Designing a minibinder against a fungal Ig-like protein

The surface this binder covers, on an Ig-like domain-containing protein from Sordariales, is a patch of loops and short strands, flanked by the target's largely hydrophobic N-terminal segment. The binder is a pair of helices joined by a loop, 65 residues in all. Every structure and binding outcome here is computed, and none is measured.

Target: MVGLMKLFASAALLAQGALAVPTELAKRGEGIHLFNCRPFGGAGVPQTWISIVVYCANDSDCSSLGYSPPSDNVCVKGTSTSSEVYHVWEGGSQSCTFPTGVTFTWNIPSGAQSQPNYSSVGSGSNGYRSFAGFKDDHVNGASYNYHSCEKIYYYI

Starting binder: QIDFEGYEFDEEVLRFIRNEMEQMFDALEKGLITEEDFEEAFERFLEQLERILERKEEERRRARQ

Predicted complex (target, then binder):
């Protein structure tokens, strides 16, 4: 049972971890990651399950645990009011246009859902360059707009 | 590395903890979720954290081969 005691234990754990200073991430080229995100429960948080495309100028950010992307780098590809129903990333050419006006296009084969992690899933393009795409079912993900997000695919 | 009661939390794990907890506390403070909703989100967070730590331990074990 999670109660106020667990909340205080979490605060103590976070306080002990506050001595750890974040280290600068290794510089990498740009990357694009595809996530499925579940909302926190509660009437004050829209109960929408979202599927998002996230751009990073340095892919080390998108690859890191718990990355919190700025909203300009997030493109919402799909939303659902049905619990745990996400956008179908596979099965044809698809695209998403970021708030910046840049459009990323990909084409993931329908069989990709059953492939092991790091299997190639084809290429993507943002109109400036081509990216190589891979399957990634990492449990670690991103934190976005009162959603907890899990990785599905990435492009580098 | 800092060892908390048998766990090793590297900076990546600490960033994950901070970012997820910041979301949960912010939602609670703004009244977007109830305390019951927060407890549910926190239990899911703990499950995710456990999976992350287990995978990192497995990676360390494989690196010794």

At the start, helix 1 lies across target L65, G66, F40 and the stretch from S143 to S148, while helix 2 reaches target R38 and H138 to N140. Each design is compared with its parent, the best binder so far.

What is the expected outcome of combining N19D, I33T and A41T?

Prediction: probably diminished binding. In the parent, N19 on helix 1 hydrogen bonds to the backbone of target G66, while I33 in the loop and A41 on helix 2 only graze the target. The variant cannot be placed reliably. Aspartate lacks asparagine's hydrogen bond donor, which may matter, but any of the mutations could be responsible.

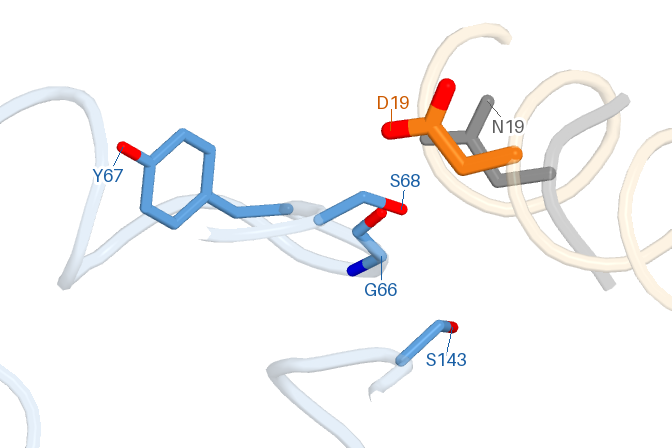
N19D beside target G66 and S68, with the old side chain gray, the new one orange and target residues blue. Here and below, any dashes link polar atoms that lie close in one sampled model; the text counts only contacts that most of the models share.

Is E39M better, worse or the same as the parent?

Prediction: about the same. E39 on helix 2 rests against target G3, whereas methionine finds no lasting contact. That touch seems dispensable, and the parent stays.

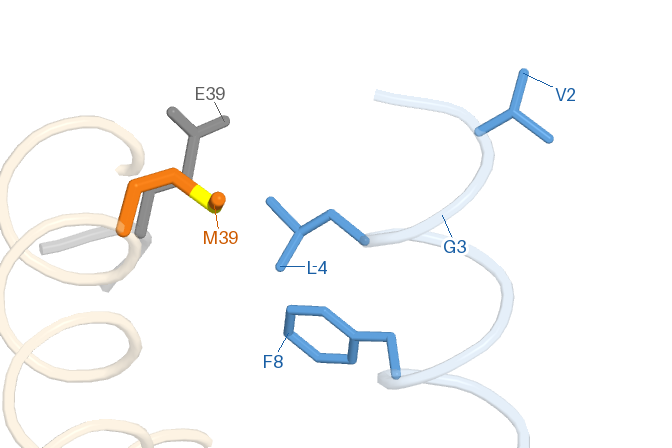
E39M near target G3, L4 and F8.

Do R15N, D37F and R55P together improve recognition of the target?

Prediction: no, recognition worsens greatly. Binder R15 only skims the target, D37 sits against target G41, and R55 hydrogen bonds to target H138. No dependable pose emerges afterward. Proline would remove that bond and could distort helix 2, though its effect is not isolated.

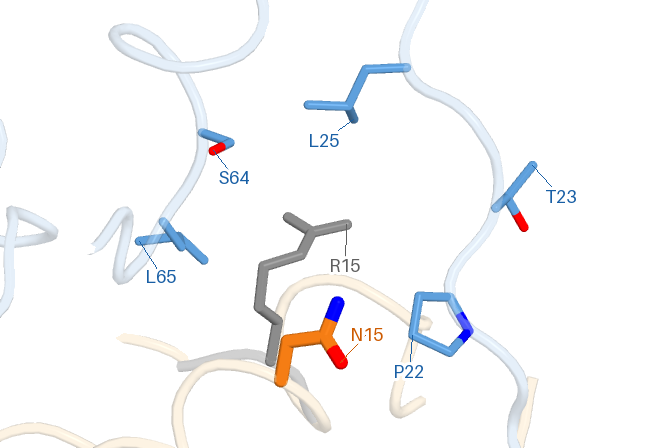
R15N laid onto the parent's pose, near target T23, S64 and L65.

What is the verdict on E20L, E39L and F42W: tighter, looser or the same?

Prediction: looser. E20 on helix 1 hydrogen bonds to target S143 and S148, while E39 and F42 on helix 2 touch target G3 and S10, respectively. The new contacts are uncertain, but a leucine side chain cannot bond to those serines, a plausible cost.

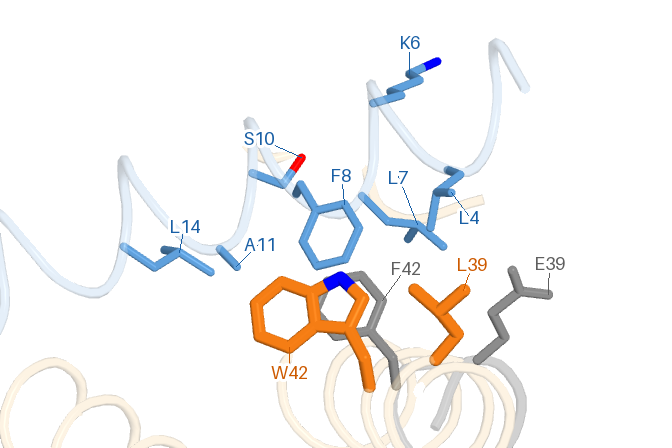
F42W and E39L near target L4, L7 and S10.

What should we expect from A41M alone?

Prediction: probably weaker binding. Binder A41 just brushes target F40, and with methionine the binder has no convincing placement. Perhaps there is too little room for a long side chain.

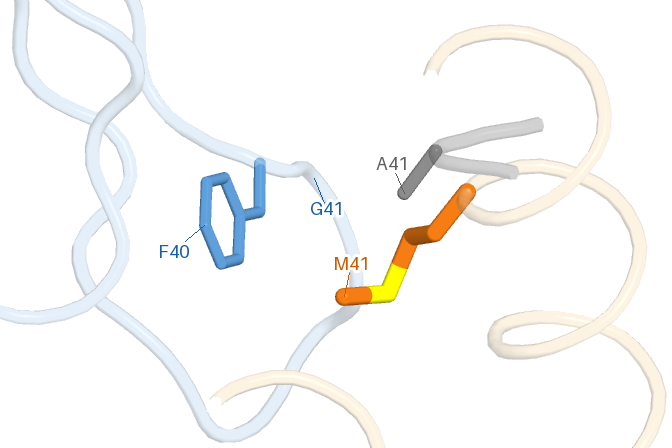
A41M beside target F40 and G41.

Does F4D bind better, worse or the same?

Prediction: about the same. F4, early in helix 1, scarcely reaches target L13. Aspartate holds no contact, while binder F16 picks up target N140. Trading a ring for a charge seems to matter little at this fringe, and the starting binder remains the parent.

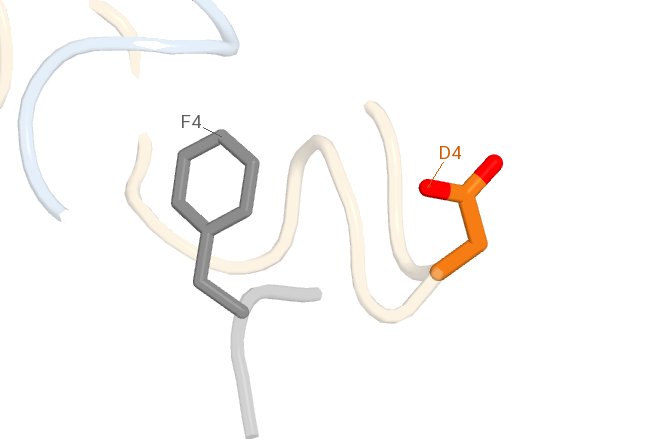
F4D, with the old binder laid onto the new pose and no target residue close enough to draw.

Does E20N confer improved recognition?

Prediction: no, recognition worsens. The parent's glutamate bonds to target S143 and S148, and the variant has no trustworthy pose. Asparagine is polar too, but shorter and neutral, which suggests that the serines favor glutamate's reach, its charge or both.

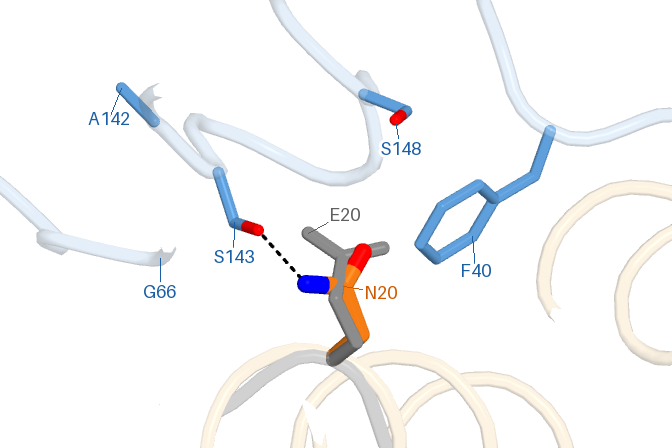
E20N with target F40, S143 and S148.

Is binding tighter, looser or the same with D10Y?

Prediction: tighter. Neither aspartate nor tyrosine keeps a target contact at this helix 1 position. The binder shifts, and its E12 now meets target S64, but the contacts do not clearly explain the gain. D10Y is carried forward in the new parent.

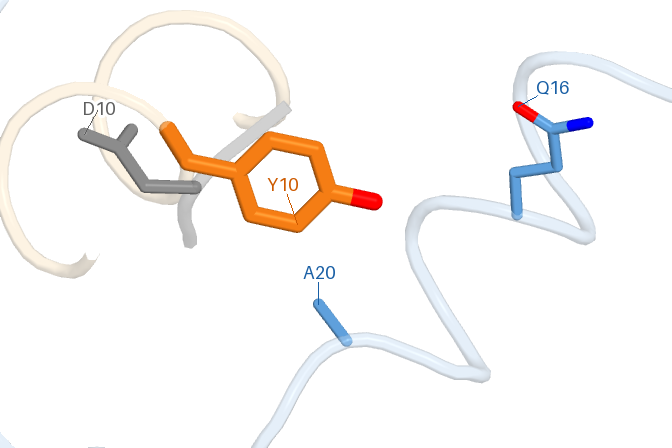
D10Y with target Q16 and A20.

What outcome is likely for R15Y, F16S and F25L, all on helix 1?

Prediction: probably much weaker binding. In this parent, R15 hydrogen bonds to target S64, F16 lies against target L65, G66 and N140, and F25 has no regular partner. The variant's position is unresolved. Serine cannot cover the surface a phenyl ring does, one possible cause among these changes.

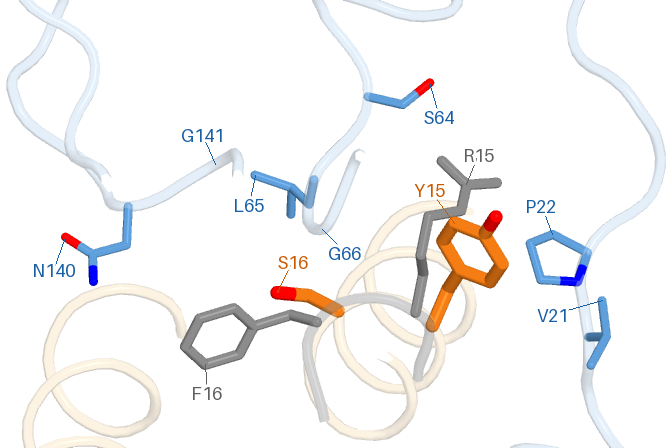
R15Y and F16S near target S64, L65, G66 and N140.

Is a design with E20T, Q23F and R51K better, worse or the same?

Prediction: far worse. Binder E20 bonds to target S143 and S148, and binder Q23 to the target backbone from Y144 to H147, while R51 makes only glancing contact. No reliable pose remains. Losing glutamate probably contributes, given E20N, and a rigid ring at position 23 may add crowding.

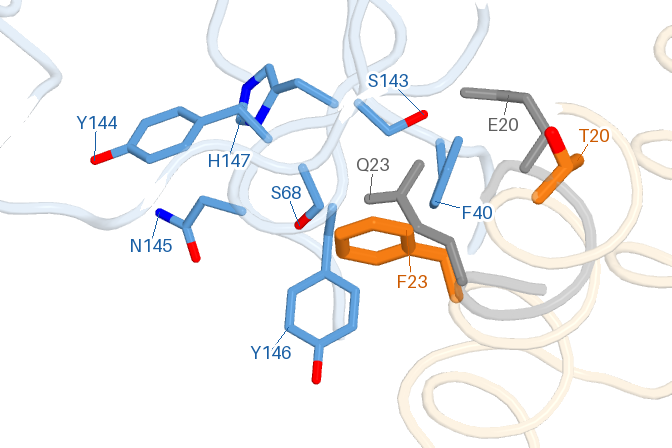
Q23F and E20T near target F40, S143 and Y146.

Does recognition improve with L14F, R18A and F38Y?

Prediction: no, it worsens. Binder L14 grazes target Q16, R18 and F38 have no stable contacts, and none of the replacements engages the target. The pose moves: binder E12 and R15 lose target S64, and E11 loses target T23. New contacts with target G141 and the L65 backbone apparently fail to compensate, so the harm looks indirect.

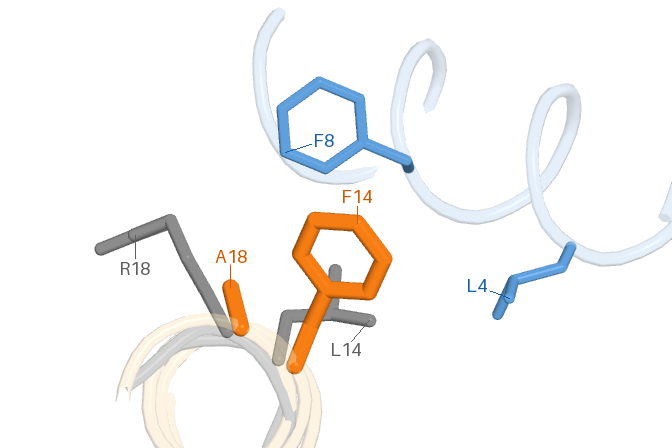
R18A and L14F with target L4 and F8, the old binder laid onto the new pose.

What is the verdict on Q23M, M24L and K56R: tighter, looser or the same?

Prediction: much tighter. On helix 1, M23 gives up glutamine's hydrogen bonds to the target backbone and instead nestles against target F40 and S143 through H147. L24 keeps the contact with target F40. On helix 2, R56 bonds to the backbone of target V139, where lysine had no lasting contact. Binder F16 also gains target G141 and A142, although R15 loses its bond to target S64. Flexible nonpolar packing and arginine's longer reach may both help, but their shares cannot be separated. All three mutations join D10Y in the parent.

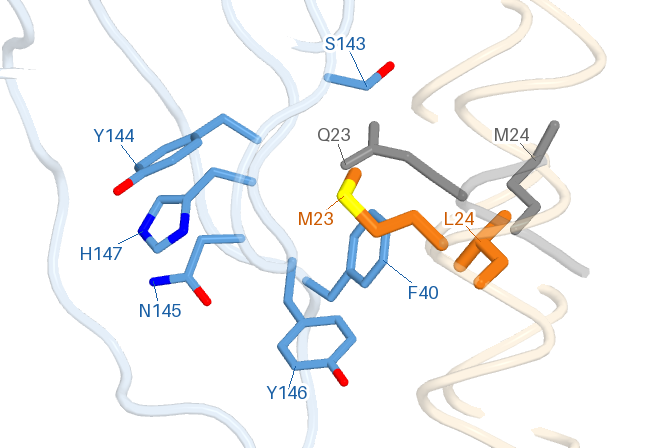
Q23M and M24L beside target F40 and S143 through H147.

What is the expected effect of E11N, L14R and K30V?

Prediction: probably greatly diminished binding. Along helix 1, E11 leans on target T23, L14 skims target A15, and K30 hydrogen bonds to target Y146. The variant cannot be positioned with confidence. Valine cannot make lysine's bond, and arginine brings charge near a hydrophobic segment, so either might contribute.

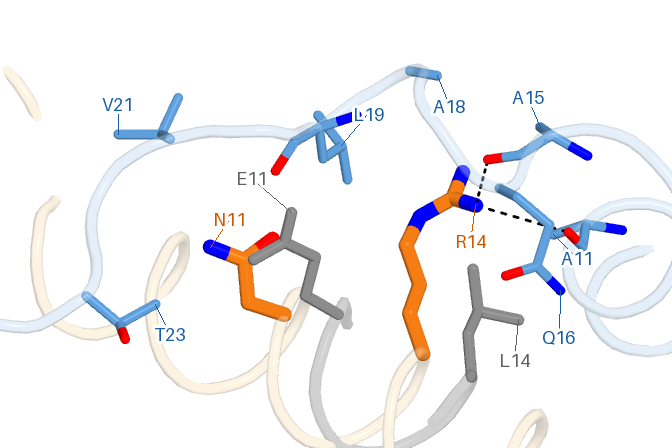
L14R and E11N near target A15, L19 and T23.

Does R18Y leave binding better, worse or the same?

Prediction: worse. R18 on helix 1 now hydrogen bonds to target Q16, and tyrosine exchanges this for packing against target L13. Binder F16, N19 and M23 also lose contact with target A142, S68 and N145, respectively. The ring seems a poor trade for those interactions.

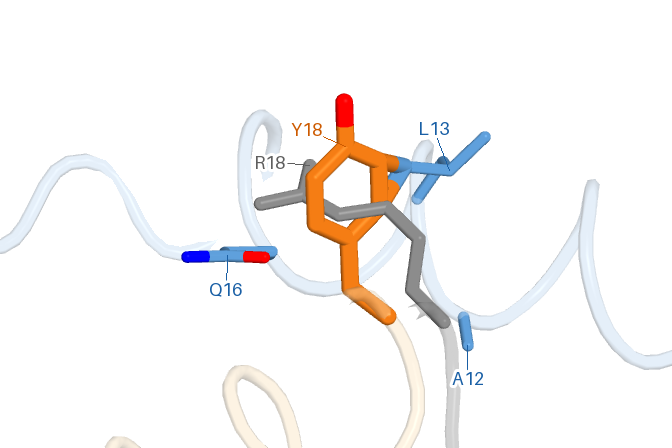
R18Y beside target L13 and Q16.

Do A27T, L32A and R44Q improve recognition?

Prediction: no, it worsens sharply. Binder A27 and loop residue L32 both touch target Y146, and L32 also meets target G44 through packing and a backbone hydrogen bond. The variant yields no credible pose. R44Q removes a positive charge near target R38, but any relief may be outweighed by disturbed packing around target Y146.

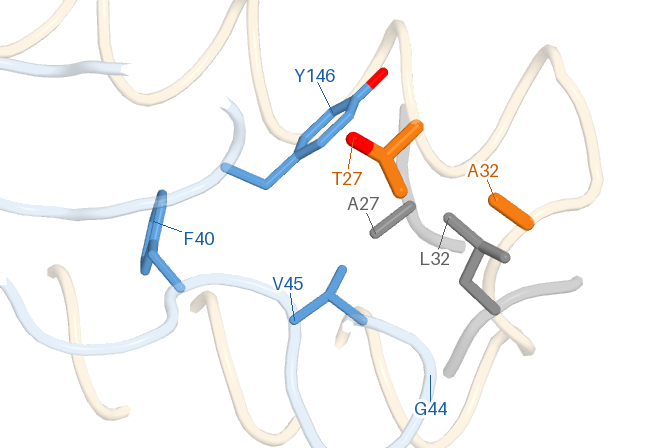
L32A and A27T near target G44 and Y146.

Would D37H bind more tightly, more loosely or the same?

Prediction: much more loosely. D37 on helix 2 rests on target G41, and histidine touches both G41 and G42. The binder's loop gains target V45, but binder F16, N19 and M23 lose target A142, S68 and Y144, respectively. The larger ring may unsettle helix 1, or the negative charge may matter. The contacts do not fully explain so large a drop.

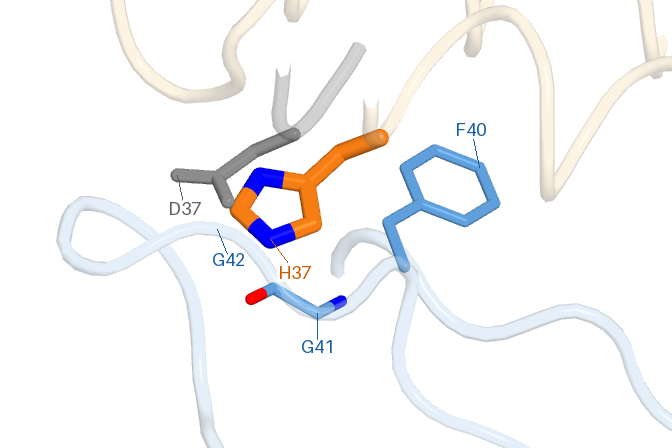
D37H beside target F40, G41 and G42.

The best design overall carries D10Y, Q23M, M24L and K56R. It has a confidently modelled interface and is predicted to bind far better than the start.

Final binder: QIDFEGYEFYEEVLRFIRNEMEMLFDALEKGLITEEDFEEAFERFLEQLERILERREEERRRARQ

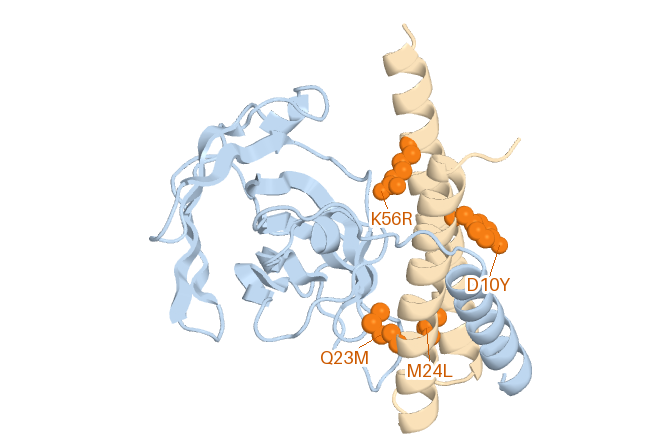
The final complex, with the target pale blue, the binder pale orange, and the side chains changed by D10Y, Q23M, M24L and K56R as orange spheres.

What, then, does this target want? The predictions favor a nonpolar face on helix 1, with an aromatic F16 over target L65 and G66, a flexible M23 along target S143 to H147, and L24 against target F40. They favor glutamate at binder position 20 for target S143 and S148, and arginines at 18 and 56 for target Q16 and the V139 backbone. Around target Y146, they favor keeping the binder's small A27, hydrogen bonding K30 and hydrophobic L32. Of these positions, only 18 and 20 are tested singly. Tyrosine at 10 also helps, for unclear reasons.

The predictions disfavor shortening binder E20, replacing R18 with tyrosine, and adding bulk near target F40 and G41, as A41M and D37H do. Binder positions 4 and 39 look more forgiving, at least in the starting design.